Reading a minibinder interface with a phage connector protein

An arginine stood out at this site, its long, positively charged side chain held in a loop just beyond a helix with an exposed hydrophobic face. It belonged to the target, a phage gp6-like head-tail connector protein, which was paired with a 94-residue minibinder. All structures and outcomes described here were computed predictions, with no experimental check.

Target sequence: MAAVTGQDVADFLGQGTDTALVALAGEAAPIVTVMAKAYTRGRGFDGNTPNDEVAAVITTASARLVANPEQLATDVGSVSIRGGFNGWTLAETFVLNRYRKTAF

Starting binder: SKEDQELKIKSLKELKKFIDFLKKKFPKSKKLLEKAYEIIKKDNDDQLYEINVPGGNGYAAVMIEYDKDEDEFEIYMVFIGDDSDFDIEEFKNQ

Here is the predicted structure of the unmutated complex.
């Protein structure tokens, strides 16, 4: 279990030698990580470190976020409905929903 | 604890107070937080809202979920990095 890095995301995209993309993905991955942890209320995480299934979701969602870089350039944040910045895909939701719990 | 913080809120009026508290703590996100509140107010449904707000030197997310059966909002806040000055207990003690 390891944090998802910009290198992991760039490698997923087949562009792991693109240093600009690695840097951009390094900005995206922490954002997606906090959103995933909020969605699962910390389940699937050891501290801020996701397990392998949640990490896969963070990787795919980070790749999607870097494809829409306007969202990364804001210092004001974002609002998502149904559990994500710009929404999780159905496949991502299937994974994350196994880890959801109520606040109490 | 300042790492993960949880709160239940019983009304839109109290949710507005929480959103206003967040606007004071994250002033760069005031317009985003106003937009989030208007979306939640209009929707009136069992929906999950996640708000990504810039923390100081870190990252923060706020999950807001309305529980229609209990008529309440469940709030969960996550921080990664240095958001040591934010404390949900400060809101509770207002």
């Amino acid at each position: 279990m390891a944090a998802v890095t910009g290198q992991d995301v760039a490698d997923f995209l087949g562009q792991g030698t693109d240093t600009a993309l690695v840097a951009l993905a390094g900005e995206a991955a922490p954002i997606v990580t906090v959103m995933a942890k909020a969605y699962t209320r910390g389940r699937g995480f050891d501290g801020n470190t996701p397990n392998d299934e949640v990490a896969a979701v963070i990787t795919t969602a980070s790749a999607r976020l870097v494809a829409n870089p306007e969202q990364l350039a804001t210092d004001v944040g974002s609002v998502s409905i149904r559990g994500g910045f710009n929404g999780w895909t159905l496949a991502e939701t299937f994974v994350l929903n196994r880890y959801r719990k109520t606040a109490f | 604890s300042k790492e993960d913080q949880e709160l239940k809120i019983k009304s839109l009026k109290e949710l507005k107070k929480f959103i206003d508290f967040l606007k004071k703590k994250f002033p760069k996100s005031k317009k985003l937080l106003e937009k989030a509140y208007e979306i939640i107010k209009k929707d009136n449904d069992d929906q999950l809202y996640e708000i990504n707000v810039p923390g100081g030197n870190g990252y923060a997310a706020v999950m807001i979920e309305y529980d229609k059966d209990e008529d309440e909002f469940e709030i969960y806040m996550v921080f990664i990095g240095d958001d040591s000055d934010f404390d949900i207990e400060e809101f509770k003690n207002q």

That arginine, target Arg41, formed salt bridges with binder Glu65 and Glu74 and lay against binder Met63 and Tyr76. Along the same two binder strands, Tyr59, Ala61, Val78 and Ile80 covered the target helix around Val34. Another binder strand ran alongside target residues 78 to 82. Each round altered the working design, the best so far, and was judged against it.

Round 1 made E6H+L32E+E74K, and predicted affinity fell far below that of the start. Binder Glu6 had made no steady contact, Leu32 had rested on target residues 77 to 79, and Glu74 had paired with Arg41. The variant could not be placed reliably. Lysine facing arginine suggested repulsion, but no substitution was tested alone.

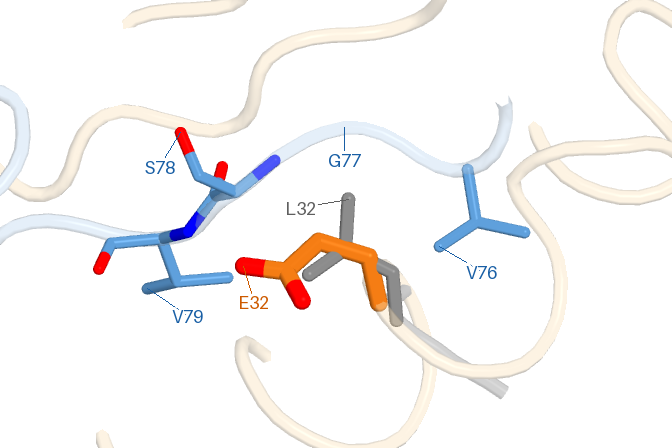
L32E overlaid on the earlier pose near target Gly77, Ser78 and Val79, with the old side chain gray, the new one orange and target residues blue. The close-ups each come from a single predicted structure, whose polar contacts are dashed; the text goes by what most predictions agree on, which may be fewer bonds.

Round 2 evaluated L32K+M63N+I80H, and this binder was predicted to bind more strongly. Lys32 lay against target Val76 in place of residues 77 to 79. Asn63 kept methionine's contact with target Ala38 and hydrogen-bonded to Arg41, as a polar amide can. His80 kept target Val34 but exchanged Thr33 and Asn48 for Pro30. The credit could not be divided, and all three entered the working design.

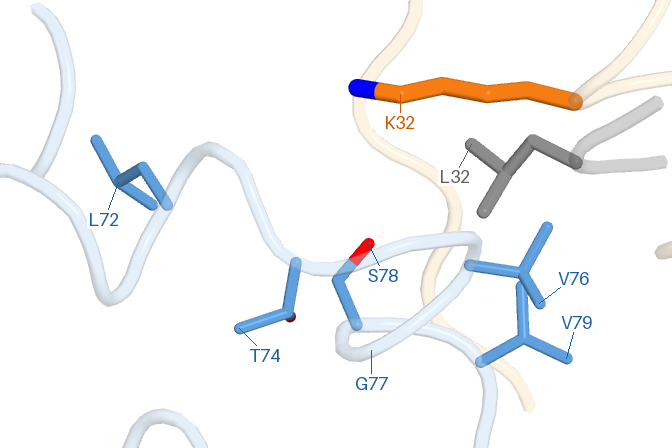
L32K beside target Val76, Gly77, Ser78 and Val79.

Carrying Y49E in round 3, the binder was expected to bind better than the working design. Tyr49 had by then only grazed target Ser80 and Ile81, and Glu49 made no lasting contact. The binder shifted on the target, but the contacts did not explain the gain. Glu49 was kept.

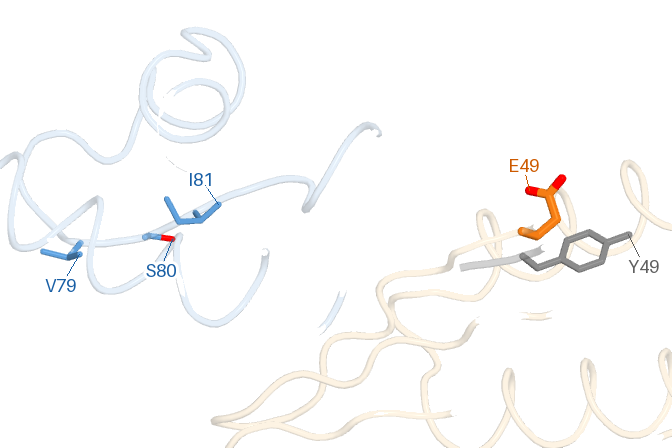
Y49E near target Val79, Ser80 and Ile81.

The computed outcome of Y76W in round 4 was a less stable complex. Tryptophan lay against target Arg41 as tyrosine had, but the pose moved. Aromatic rings stack well on arginine's flat guanidinium group, so the difficulty may have been the larger ring's fit. Tyr76 stayed.

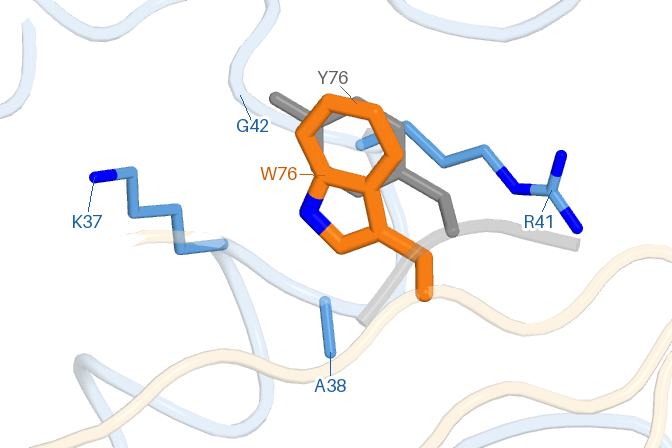
Y76W among target Lys37, Ala38, Arg41 and Gly42.

In the modelled complex of round 5, the Y76E variant bound far less favorably, and no dependable pose emerged. Glutamate might seem a natural partner for target Arg41, but an opposite charge apparently could not replace the broad surface that tyrosine had laid against it.

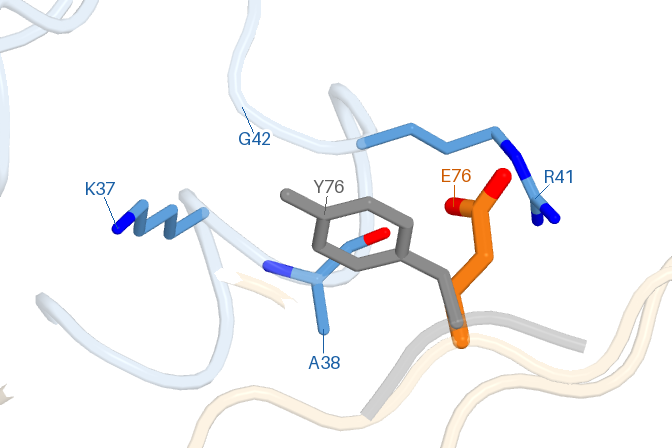
Y76E overlaid on the earlier pose beside target Ala38 and Arg41.

Round 6 made E50I+N63T+Y76T, and predicted affinity diminished sharply. Binder Glu50 had lain against target Tyr39, whereas Ile50 only brushed Val79. Thr63 hydrogen-bonded to the backbone of target Ala38 instead of to Arg41. In the shifted pose Thr76 still touched Arg41, and Glu74 now pressed against it too. Losing the tyrosine ring was a plausible cause, though not an isolated one.

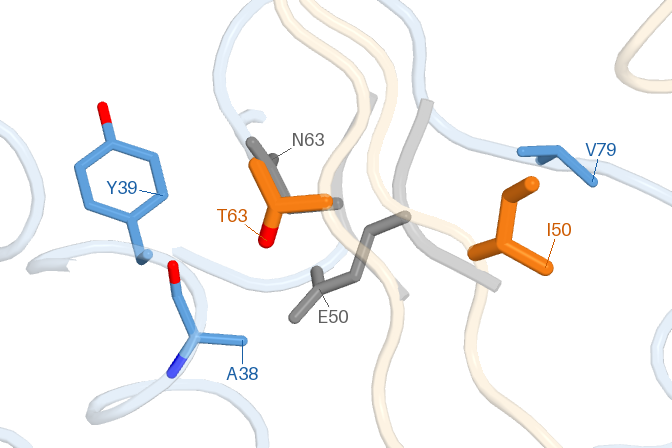
E50I+N63T near target Ala38, Tyr39 and Val79, with the old binder overlaid on the new pose.

Round 7 evaluated V78Q, and this binder was predicted to bind far more weakly. Val78 had nestled among target Val34, Lys37 and Ala38, while the variant had no trustworthy placement. A longer, polar side chain probably fitted poorly in that compact, largely nonpolar space.

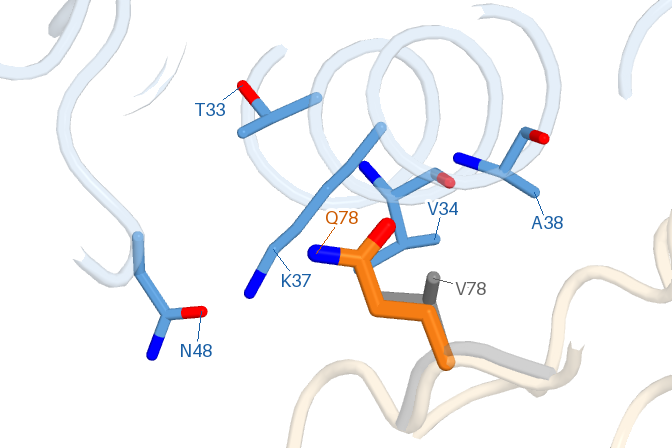
V78Q overlaid on the earlier pose among target Val34, Lys37 and Ala38.

Carrying Y76H in round 8, the binder was expected to bind much worse. Tyrosine's contact with target Arg41 gave way to an uncertain pose. Histidine is aromatic but smaller and more polar, which suggested that a ring alone was not enough.

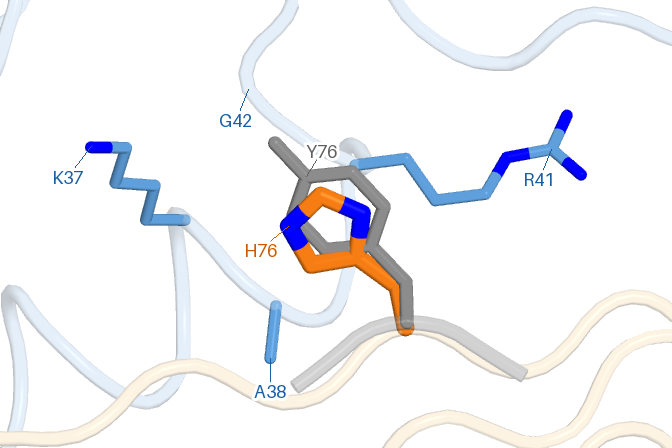
Y76H beside target Lys37, Ala38, Arg41 and Gly42.

The computed outcome of D4M+E74Y+Y76D in round 9 was a greatly destabilized complex, with no reliable arrangement. Binder Asp4 had formed a salt bridge with target Lys37, which methionine cannot do. Glu74 had hydrogen-bonded through its backbone to Arg41, and Tyr76 had covered that arginine. The result resembled Y76E, although any of the three substitutions could have contributed.

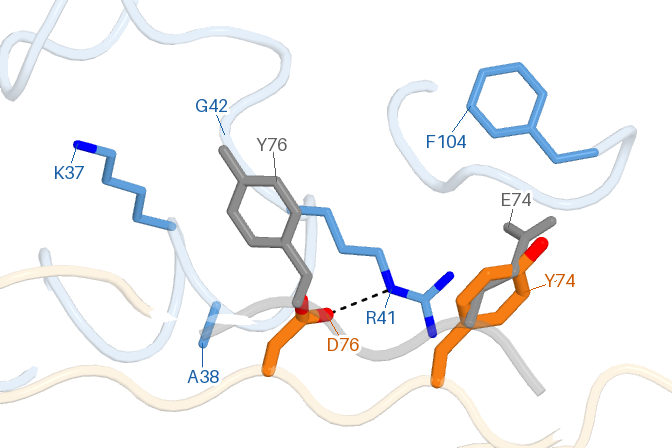
E74Y+Y76D near target Lys37, Arg41 and Phe104.

In the modelled complex of round 10, the E74D variant bound about as favorably as the working design. The pose shifted and binder Leu48 left target Tyr39, but the hydrogen bond to Arg41 survived. That bond used the binder's backbone, which may explain why a shorter acid was tolerated. Glu74 was retained.

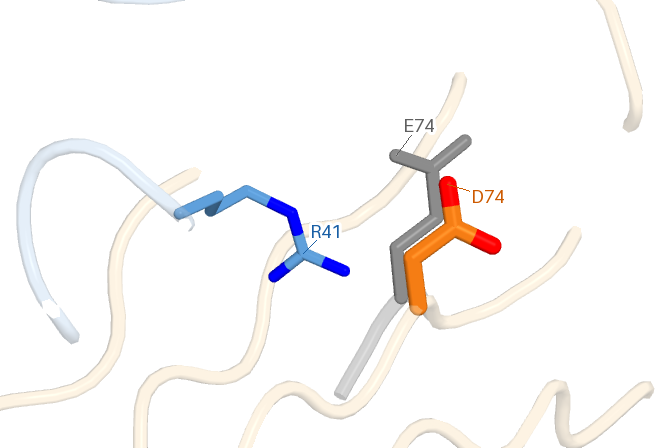
E74D beside target Arg41.

Round 11 made A61F, and predicted affinity diminished. Phenylalanine kept alanine's contacts with target Val34 and Met35 and also reached Ala38. The pose shifted, and binder Tyr76 met Ala38, while Asn63 traded packing there for a hydrogen bond to its backbone. The bulky ring probably disturbed a close fit, despite touching more residues.

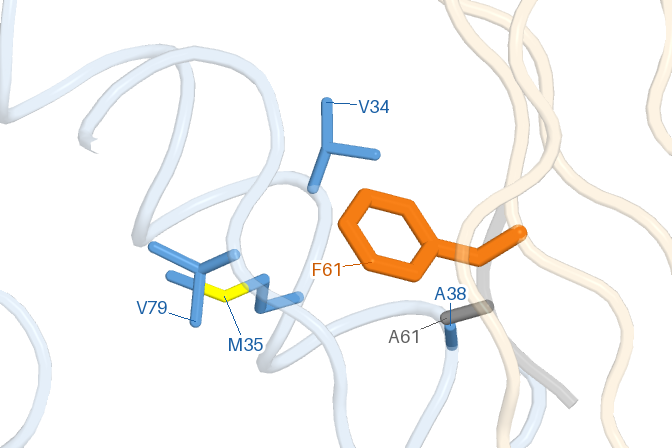
A61F with target Val34, Met35, Ala38 and Val79.

Round 12 evaluated I51W, and this binder was predicted to bind about as strongly as the working design. Although the pose moved, neither side chain at this binder loop position held a steady target contact, so the extra bulk presumably mattered little. Ile51 stayed.

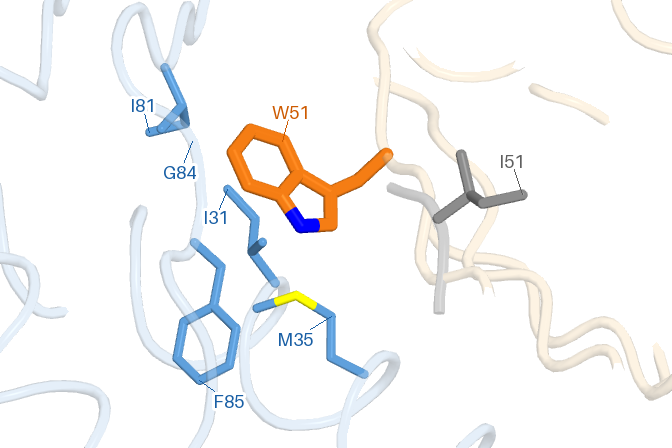
I51W near target Ile31, Met35 and Phe85, with the old binder overlaid on the new pose.

Carrying E50R+A61K+Y76A in round 13, the binder was expected to bind far worse and could not be positioned with confidence. The original residues had met target Tyr39, the Val34 and Met35 pair, and Arg41, respectively. Adding positive charges near a basic site, burying lysine and removing the ring were all possible causes.

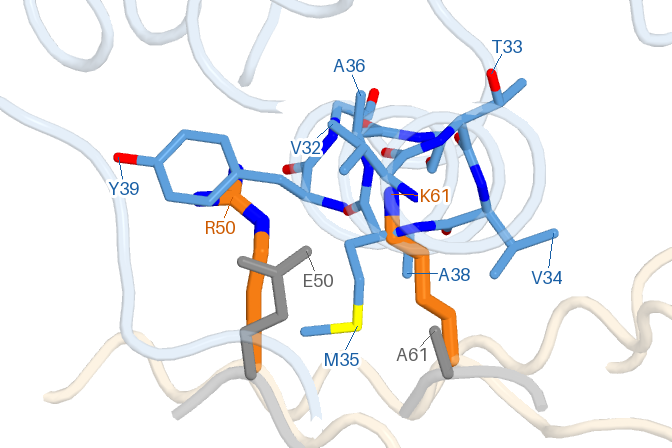
E50R+A61K overlaid on the earlier pose along target Val34, Met35 and Tyr39.

The computed outcome of H80I in round 14 was a more stable complex. His80 had been touching only target Pro30, whereas isoleucine, the starting residue, regained Thr33, Val34 and Asn48. Binder Leu48 also gained target Met35, Glu50 gained Ile31, and Asn63 moved its hydrogen bond from Arg41 to the Ala38 backbone. A branched hydrocarbon seemed to suit this patch, so round 2 may have succeeded despite its histidine. Ile80 joined the working design.

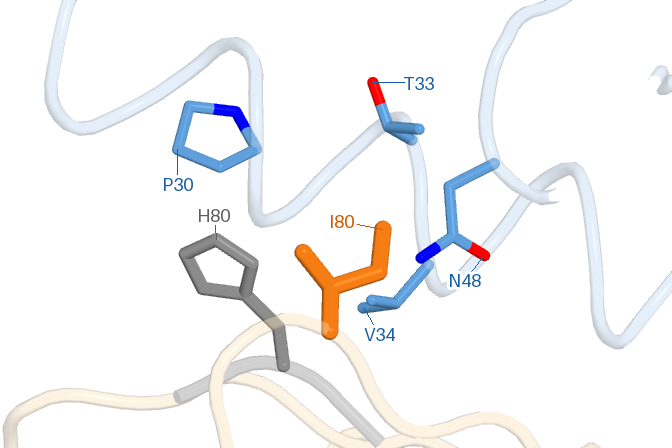
H80I among target Pro30, Thr33, Val34 and Asn48.

In the modelled complex of round 15, the I80D variant bound far less favorably. Of isoleucine's three target partners, aspartate kept only Val34. As the pose shifted, binder Asp46 lost its salt bridge to target Arg100, and Leu48 lost Met35 and Ala38. New hydrogen bonds from binder Lys32 and Asn63 apparently could not offset these losses and the cost of placing a charge against valine.

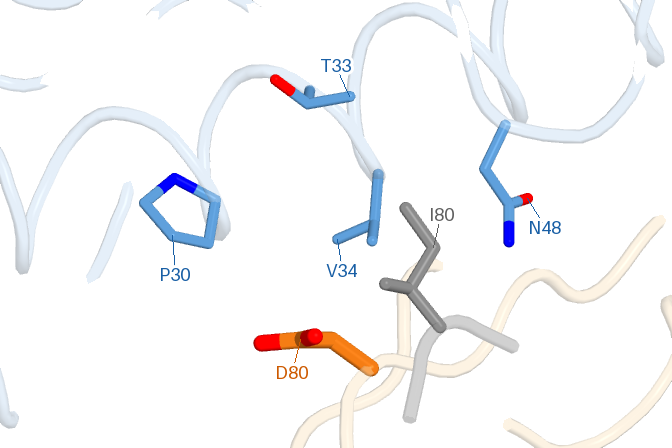
I80D beside target Pro30, Thr33, Val34 and Asn48.

Round 16 made I80S, and predicted affinity dropped steeply. Serine lost target Thr33 and Asn48 and scarcely reached Val34. Elsewhere, binder Glu50 left target Ile31, although Asp67 gained a salt bridge to Lys101. Since serine is neutral, missing hydrophobic surface seemed a better explanation than charge alone for the losses at this position.

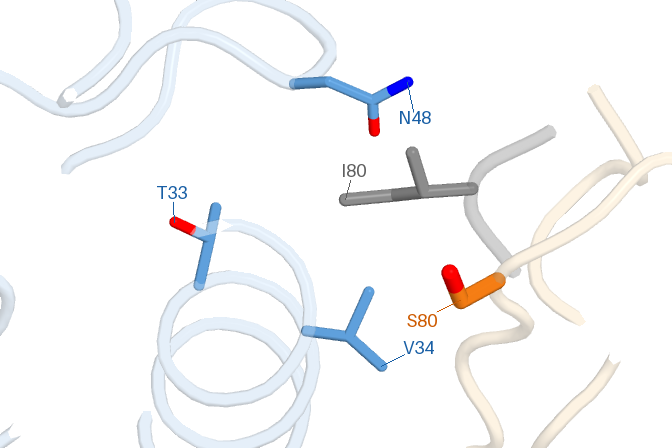
I80S near target Thr33, Val34 and Asn48.

Round 17 evaluated E49W, and this binder was predicted to bind more weakly. Glu49 had only skimmed target Met35, while tryptophan settled on Val79 and Ile81. The shifted pose added other contacts but separated binder Asp46 from target Arg100, and Leu48 from Met35 and Ala38. The new packing may have drawn the binder out of a better arrangement, and Glu49 stayed.

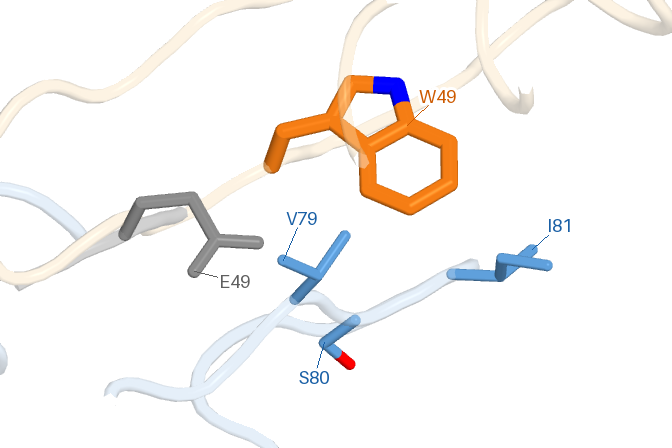
E49W near target Val79, Ser80 and Ile81, with the old binder overlaid on the new pose.

The best design overall came from round 14 and differed from the start by L32K+Y49E+M63N. It was predicted to bind far better than the start, with a confidently modelled interface.

Final binder: SKEDQELKIKSLKELKKFIDFLKKKFPKSKKKLEKAYEIIKKDNDDQLEEINVPGGNGYAAVNIEYDKDEDEFEIYMVFIGDDSDFDIEEFKNQ

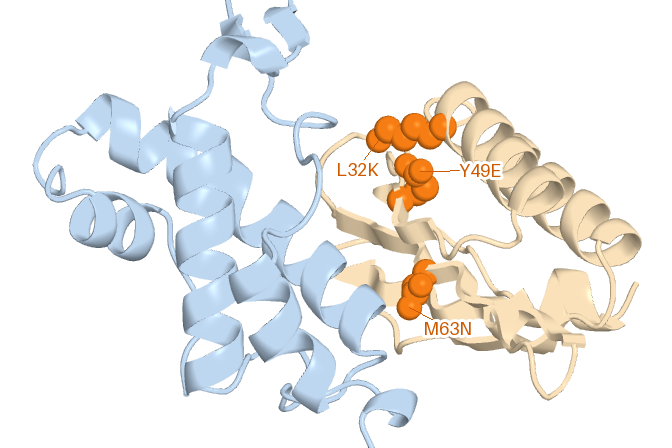
The final complex, with the target pale blue, the binder pale orange and the L32K+Y49E+M63N side chains as orange spheres.

Against the target helix, the predictions favored close nonpolar packing: a small alanine at binder position 61, valine at 78 and isoleucine at 80. Binder Leu48 and Tyr59 extended that surface, though neither was varied. At target Arg41 they favored Tyr76 over every replacement tried, with Asn63 bonded to the Ala38 backbone nearby. Acidic binder residues met the target's positive charges, Asp4 pairing with Lys37, Asp46 with Arg100, Glu65 with Arg41 and Arg100, and Glu74 with Arg41 and Lys101. Aspartate was tolerated at 74 and tryptophan at 51.

The choices to avoid, by these predictions, were polar side chains at binder positions 78 and 80, large aromatic rings at 49 and 61, and replacing Tyr76. New positive charges facing the target's helix or Arg41 also looked unfavorable, though they were tested only alongside other substitutions.